Scientist: The target is a DUF2019 domain-containing protein from Bacteroidota: MDKLITDYIELATNHVELLFDGDSKKANKIHKKLMDIVLKIRKDKSLHGLYFDLLENKIITVRMWTAVEFSNTFEEKALRKLIEIEKLDSILSLTAYSLIDSIKKGMIKKVNWIDE

The starting nanobody is: QVQLQESGGGLVQAGGSLRLSCAASGGTSSINVMAWFRQAPGKAREFAAGIEVAYGKTDYEDSVKGRFTISRDNAKNTMYLQMNSLKPEDTAVYYCAALVIPFYGELDYFHIKLYWGKGTQVTVSS

In silico complex, binder last:
């Protein structure tokens, strides 16, 4: 598996753990690294299929953020994944609810995954 | 930037009630979710109750459902947790949390910001 994809999964997992542990300083450092990786993945068309496949990843937070990334191009699939997360009894279920609302209102910036 | 201040904790006998408050300030219009977490000694912080700000959808951890009620005063940017029928196992530090999902163009979709209060102690004696 491509290193950018494996690094994305690892950092997305660690980021959420640090937020809930209350370590915002370390979480912000991971967020910056995660942003750098996402920008590289967005620019590399050879990775887009692998990135899209993360919608089916075992880790809930990876699925949630991947759904947001693809929500403008593959809205129906993204919403289905967020609705699955919404059924949980946690802060992530309320987060998914808020994300679903934002997507339906067109508040999320468009990312074009179908290059022309 | 979001600042959270809890109040209302204290000592109460089993079967009693307490009302916790969390006042939010600084960047409050961007808050998507507010929640109460609790941490008993030697245990991890755990979700107790939450409220989605725009529509007021609530969610509760199973052990508090029916006893705790979360609410929010939109005008005051203040969240409340009404805790009824308190049990000794409810003894914990209760933390207010605010979750922000910033929507920065195409550059920052992965950012959950989670702001924490300093916590307020709730002690339930038998």
């Amino acid at each position: 598996m491509d290193k950018l994809i494996t690094d994305y999964i690892e950092l997305a997992t660690n980021h959420v753990e640090l937020l809930f542990d209350g370590d915002s300083k370390k979480a912000n450092k991971i967020h910056k690294k995660l942003m750098d990786i996402v920008l590289k993945i967005r620019k590399d068309k050879s990775l887009h299929g692998l990135y899209f496949d993360l919608l089916e990843n075992k880790i809930i937070t990876v699925r949630m953020w991947t759904a947001v990334e693809f929500s403008n191009t593959f809205e129906e699939k993204a919403l289905r994944k967020l609705i699955e997360i919404e059924k949980l009894d946690s802060i992530l279920s309320l987060t998914a609810y808020s994300l679903i609302d934002s997507i339906k209102k067109g508040m999320i910036k468009k990312v074009n995954w179908i290059d022309e | 930037q979001v600042q959270l201040q809890e109040s209302g904790g204290g000592l109460v006998q089993a079967g009693g009630s307490l009302r916790l408050s969390c006042a939010a300030s600084g960047g409050t219009s961007s808050i998507n979710v507010m929640a109460w977490f609790r941490q008993a000694p030697g245990k991890a912080r755990e979700f107790a109750a939450g409220i989605e700000v725009a529509y007021g959808k609530t969610d509760y951890e199973d052990s508090v459902k029916g006893r705790f009620t979360i609410s929010r005063d939109n005008a005051k940017n203040t969240m409340y947790l009404q805790m009824n029928s308190l049990k000794p196992e409810d003894t914990a530090v209760y933390y207010c949390a605010a979750l922000v999902i910033p929507f920065y163009g195409e550059l920052d979709y992965f950012h959950i910001k989670l702001y924490w209060g300093k916590g307020t102690q709730v002690t339930v004696s038998s």

Where does it sit?

Colleague: On a mostly helical surface that includes target Leu19, Trp65, Ile91 and Tyr97. Numbering is sequential along each chain, not by an antibody scheme. All structures and outcomes here are computed predictions, with no binding measured.

Scientist: The first step swaps Glu52Ile in CDR2 and Ile112Val in CDR3. Glu52 lies against target Tyr97, and Ile112 against Leu19 and Trp65. Is association less stable?

Colleague: Yes, it is predicted to be far less stable. Ile52 adds target Leu94, but the shorter Val112 loses Leu19, and binder Asn32 loses its hydrogen bond to target Ser98. Either swap could be responsible.

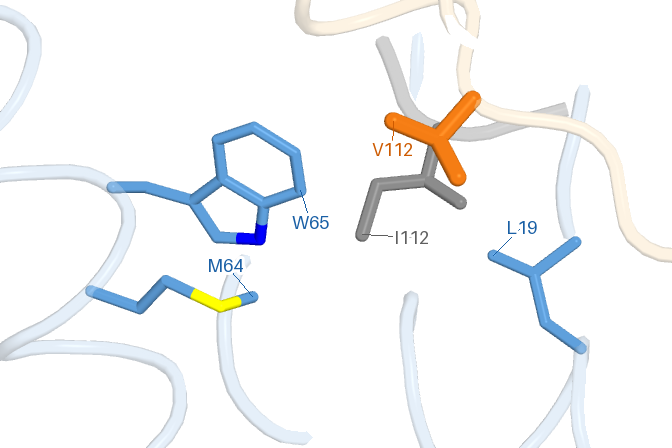
Ile112Val near target Leu19, Met64 and Trp65, with the old side chain gray, the new one orange and target residues blue. Dashes in these pictures mark polar contacts in a single prediction; the text goes by what most predictions agree on, which may be fewer bonds.

Scientist: Still from the starting baseline, take Glu52Leu with Tyr109His. Tyr109, in CDR3, touches target Val68 and Val111. What happens to engagement?

Colleague: Probably weaker engagement. Leu52 adds target Leu94 and His109 moves to Trp65 and Glu69, while other CDR3 contacts vanish. The loop may fit less well.

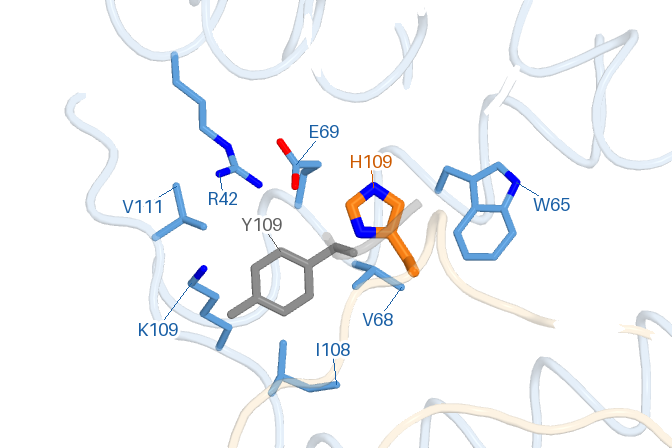
Tyr109His with target Trp65, Val68, Glu69 and Val111.

Scientist: Next come Gly50Tyr, Tyr55Arg, Gly105Asn and Leu114Phe. Gly50 grazes target Leu94 and Gly105 grazes Lys109. Tyr55 rests on target Tyr97 and hydrogen-bonds to Asp101 and Lys105, while Leu114 meets Leu19 and Phe20. Is affinity gained or lost?

Colleague: Much predicted affinity is lost. No reliable arrangement emerges, so there are no new contacts to explain why.

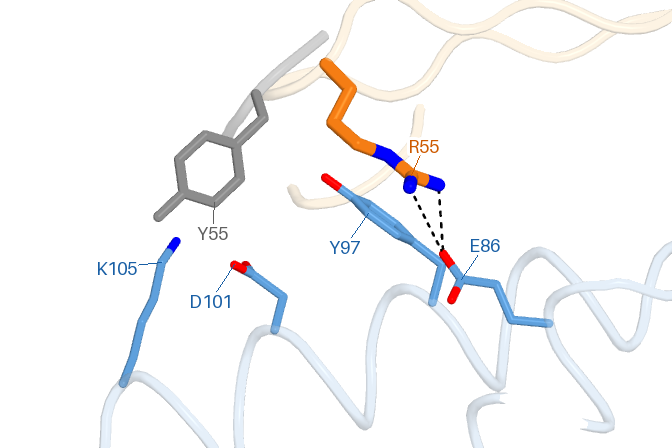
Tyr55Arg with target Tyr97, Asp101 and Lys105.

Scientist: Consider Ile51Trp, Tyr55Phe, Tyr109Leu and Phe110Lys. Ile51 only brushes target Leu94, while Phe110 nestles among Tyr8, Val38, Trp65 and Glu69. Improvement or liability?

Colleague: A large predicted liability, again with uncertain placement. Phe55 lacks the hydrogen-bonding hydroxyl and Lys110 brings charge to a largely nonpolar patch, but neither can be singled out.

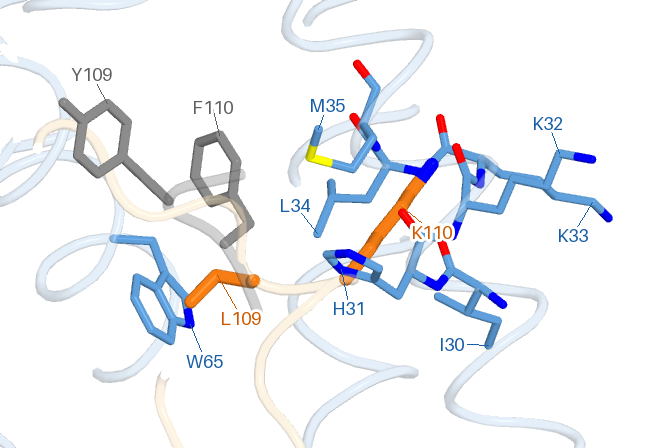
Tyr109Leu and Phe110Lys, laid onto the earlier pose, near target His31, Met35 and Trp65.

Scientist: Does Gly50Thr alone, beside target Leu94, enhance affinity?

Colleague: No, predicted affinity is greatly diminished, and the complex has no dependable pose. There may be no room for a side chain here, which would also fit the Gly50Tyr variant.

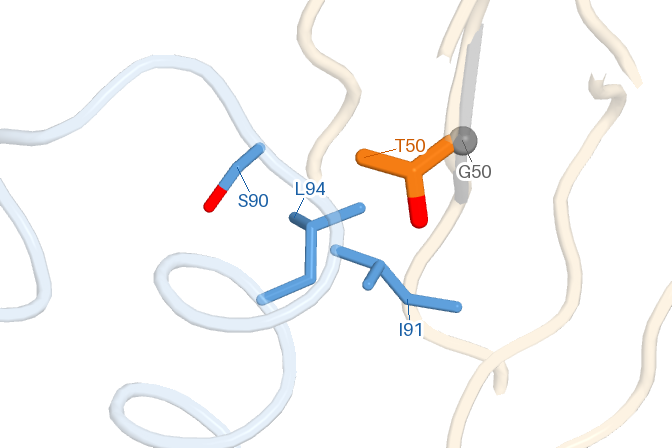
Gly50Thr, laid onto the earlier pose, near target Ser90, Ile91 and Leu94.

Scientist: Binder Asp59 touches target Leu94, hydrogen-bonds to Ser93 and sits near the like-charged Asp89. Does Asp59Trp destabilize association?

Colleague: Yes, modelled association is less stable. Trp59 contacts target Leu94 and Tyr97, but the Ser93 bond goes, and binder Tyr55 loses Tyr97. Lost bonding and added bulk may outweigh any relief from repulsion.

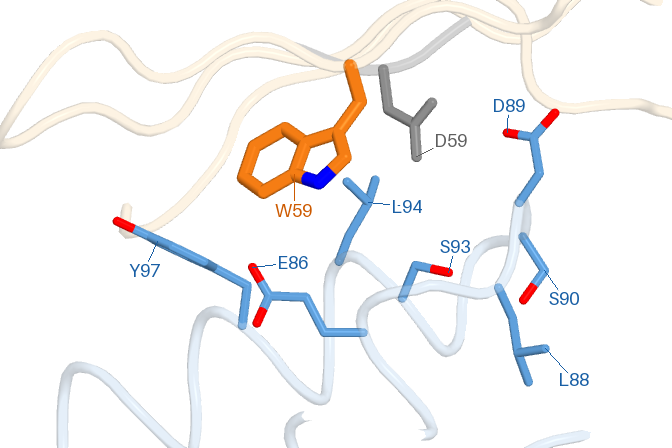
Asp59Trp with target Asp89, Ser93, Leu94 and Tyr97.

Scientist: This step combines Tyr109Met, Phe110Asn, His111Glu and Ile112Trp in CDR3, where His111 hydrogen-bonds to target His31. What do you expect for engagement?

Colleague: Probably weaker. Met109 and Trp112 both contact target Trp65, but Asn110 trades the old ring's contacts for Met35, and Glu111 loses the His31 bond. The new nonpolar contacts apparently don't compensate.

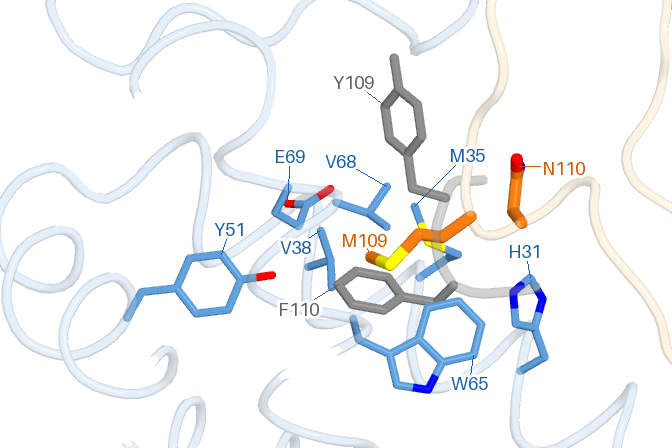
Tyr109Met and Phe110Asn with target Met35, Val38, Trp65 and Val68.

Scientist: Lys57 in CDR2 lies along target Leu94 and Tyr97. Does Lys57Phe gain or lose affinity?

Colleague: It loses predicted affinity. Phe57 keeps only Tyr97. A flexible chain may follow this surface better than a ring, and its positive charge may suit nearby target Glu86.

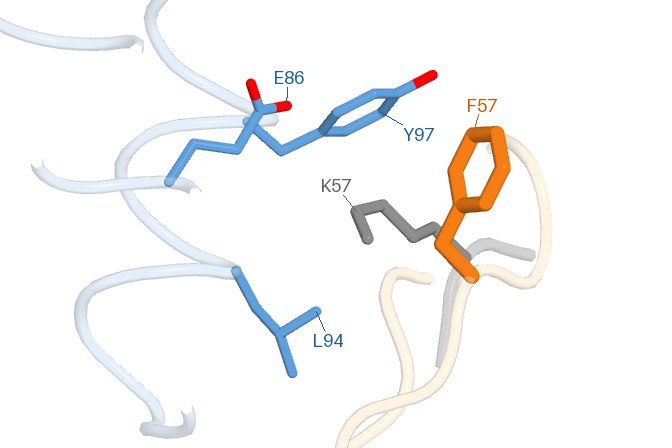
Lys57Phe with target Glu86, Leu94 and Tyr97.

Scientist: Does Phe110Leu, replacing the ring by target Val38 and Trp65, help binding or hurt it?

Colleague: Neither; it is predicted to be about neutral, so Phe110 stays. Leu110 meets target Trp65, Val68 and Leu99, while binder Tyr109 picks up Met35 and Val38. The neighbors seem able to share this nonpolar surface.

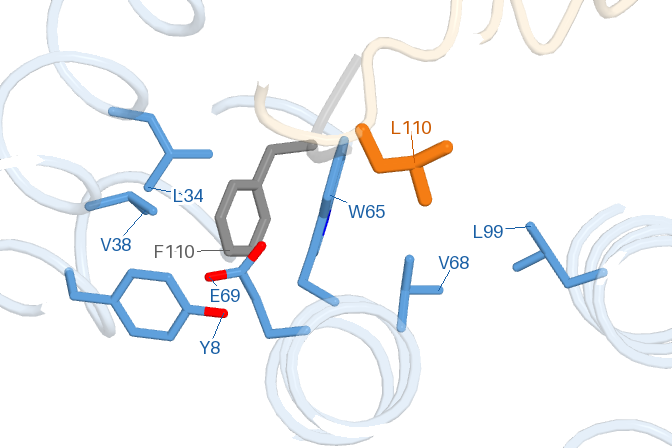
Phe110Leu with target Val38, Trp65, Val68 and Leu99.

Scientist: Val33 in CDR1 touches target Ile91 and Leu94, and Leu114 covers Leu19 and Phe20. Do Val33Met and Leu114Met together enhance affinity?

Colleague: No, computed affinity falls sharply and placement becomes unreliable. Both positions stay hydrophobic, so shape may matter at one or both.

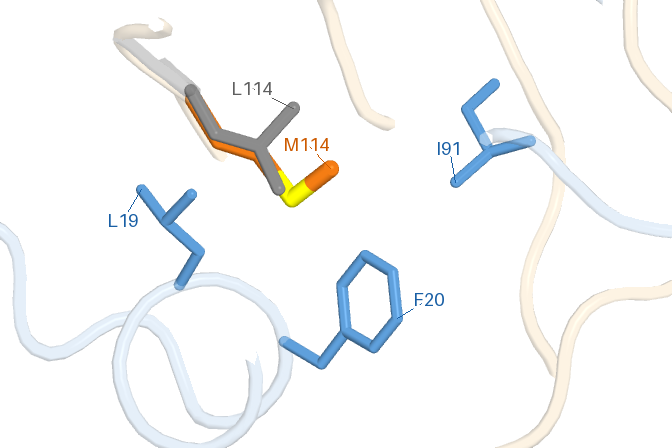
Leu114Met with target Leu19, Phe20 and Ile91.

Scientist: Now take Phe103Leu, Gly105Pro, His111Asn and Ile112Leu. Phe103 touches target Ser102 and Ile108, and the others sit by Lys109, His31 and Leu19, respectively. Is association less stable?

Colleague: No, it is predicted to be more stable, and this becomes the baseline. Leu103 meets target Met107 and Ile108, Asn111 hydrogen-bonds to His15 and His31, and Leu112 touches His15 and Leu19. The CDR3 backbone also gains bonds to target Arg42. Pro105 makes no lasting contact but might stiffen the loop. The credit belongs to the combination.

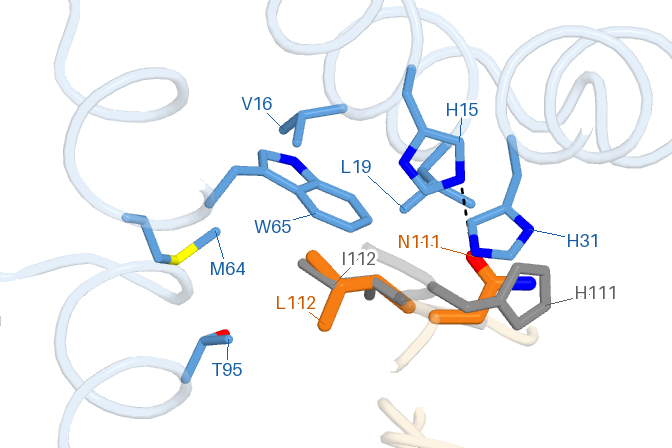
Ile112Leu and His111Asn with target His15, Leu19, His31 and Trp65.

Scientist: In this baseline, Tyr109 sits against target His31, Met35, Val38 and Trp65. How does Tyr109His alone affect engagement?

Colleague: It probably weakens it. His109 retains only Met35, and binder Leu107 loses its backbone bond to target Arg42. A smaller, more polar ring likely fills this pocket poorly.

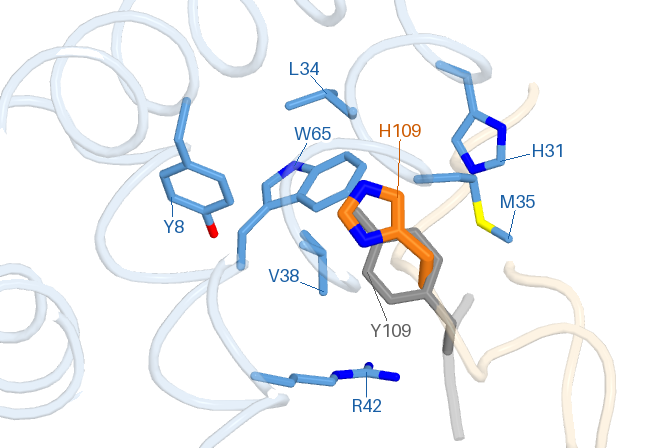
Tyr109His with target His31, Met35, Val38 and Trp65.

Scientist: And in that same pocket, does Tyr109Phe gain or lose affinity?

Colleague: It gains predicted affinity and joins the baseline. Phe109 keeps tyrosine's contacts and adds target Leu34. Dropping the hydroxyl while keeping the ring plausibly suits these mostly nonpolar surroundings.

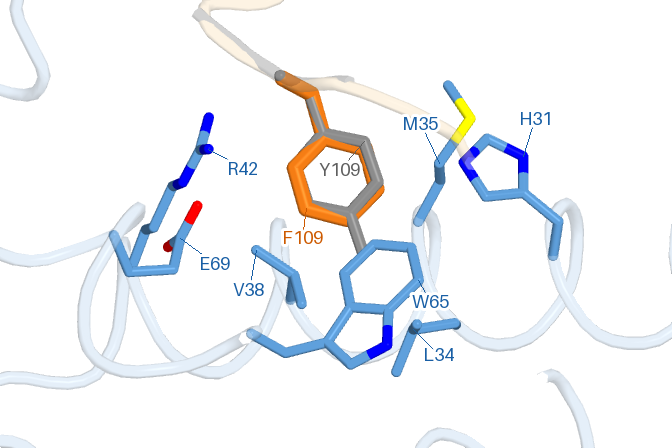
Tyr109Phe with target His31, Leu34, Met35, Val38 and Trp65.

Scientist: Next are Asp108Gly and Lys113Glu. Asp108 touches target Lys110 and Val111 and bonds through its backbone to Arg42; Lys113 skims Leu19 and Asn28. Improvement or liability?

Colleague: A predicted improvement, and both enter the baseline. Gly108 keeps the Arg42 bond, which needs no side chain, and Glu113 hydrogen-bonds to target Asn28. Binder Glu52 also gains a bond to target Ser98. Glycine's flexibility or the new bonds could contribute.

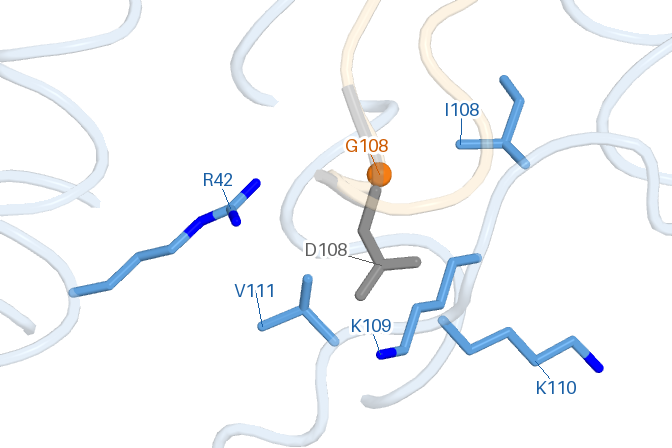
Asp108Gly with target Arg42, Lys110 and Val111.

Scientist: Consider Glu52His, Leu103Phe, Phe109Tyr and Leu112Ile. Glu52 meets target Tyr97 and Ser98, Leu103 meets Met107 and Ile108, Phe109 fills its pocket, and Leu112 touches Leu19 and Thr61. Is affinity enhanced?

Colleague: No, predicted affinity is diminished. Tyr109 bonds to target Tyr8 and Ile112 adds Met64 and Leu92, but His52 loses Tyr97 and Phe103 loses Met107. Binder Tyr55 also loses its bond to target Lys105. The losses may outweigh the gains, though no swap is isolated.

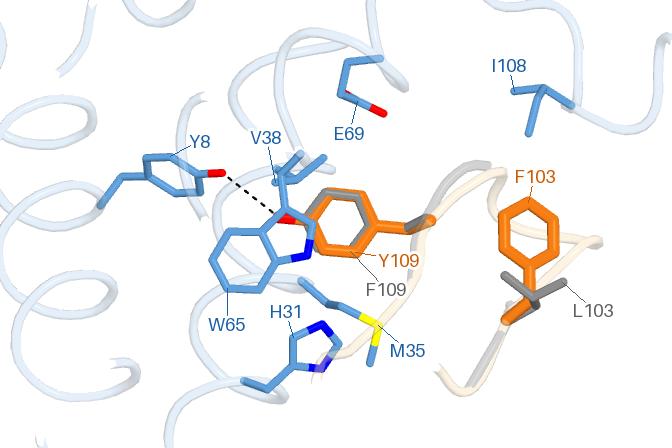
Phe109Tyr and Leu103Phe with target Tyr8, Met35, Trp65 and Ile108.

Scientist: Which design is best overall?

Colleague: The baseline carrying Phe103Leu, Gly105Pro, Asp108Gly, Tyr109Phe, His111Asn, Ile112Leu and Lys113Glu, all in CDR3. It has a confidently modelled interface and is predicted to bind far better than the start: QVQLQESGGGLVQAGGSLRLSCAASGGTSSINVMAWFRQAPGKAREFAAGIEVAYGKTDYEDSVKGRFTISRDNAKNTMYLQMNSLKPEDTAVYYCAALVIPLYPELGFFNLELYWGKGTQVTVSS

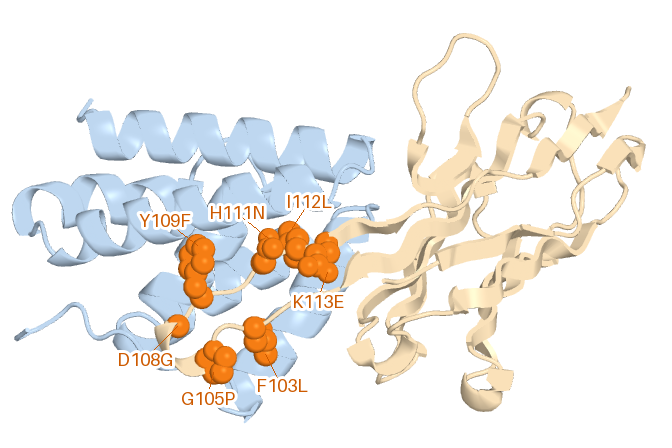
The whole final complex, target pale blue and binder pale orange, with side chains that differ from the start as orange spheres.

Scientist: What does this target want from a binder?

Colleague: The predictions favor nonpolar CDR3 side chains: phenylalanine at 109 against target Met35, Val38 and Trp65, phenylalanine or leucine at 110, and leucines at 112 and 114 over Leu19. Around them, the favored design has Asn111 and Glu113 bonding to target Asn28, and backbone bonds to Arg42. Binder Val33, Phe37 and Phe47 cover target Ile91, while Glu52, Tyr55 and Lys57 meet Tyr97.

The predictions favor keeping Gly50 and avoiding phenylalanine at 57, tryptophan at 59 and histidine at 109. Variants replacing Val33, Glu52, Tyr55 or Leu114 also fare worse, but those swaps always come with others, so the evidence there is weaker.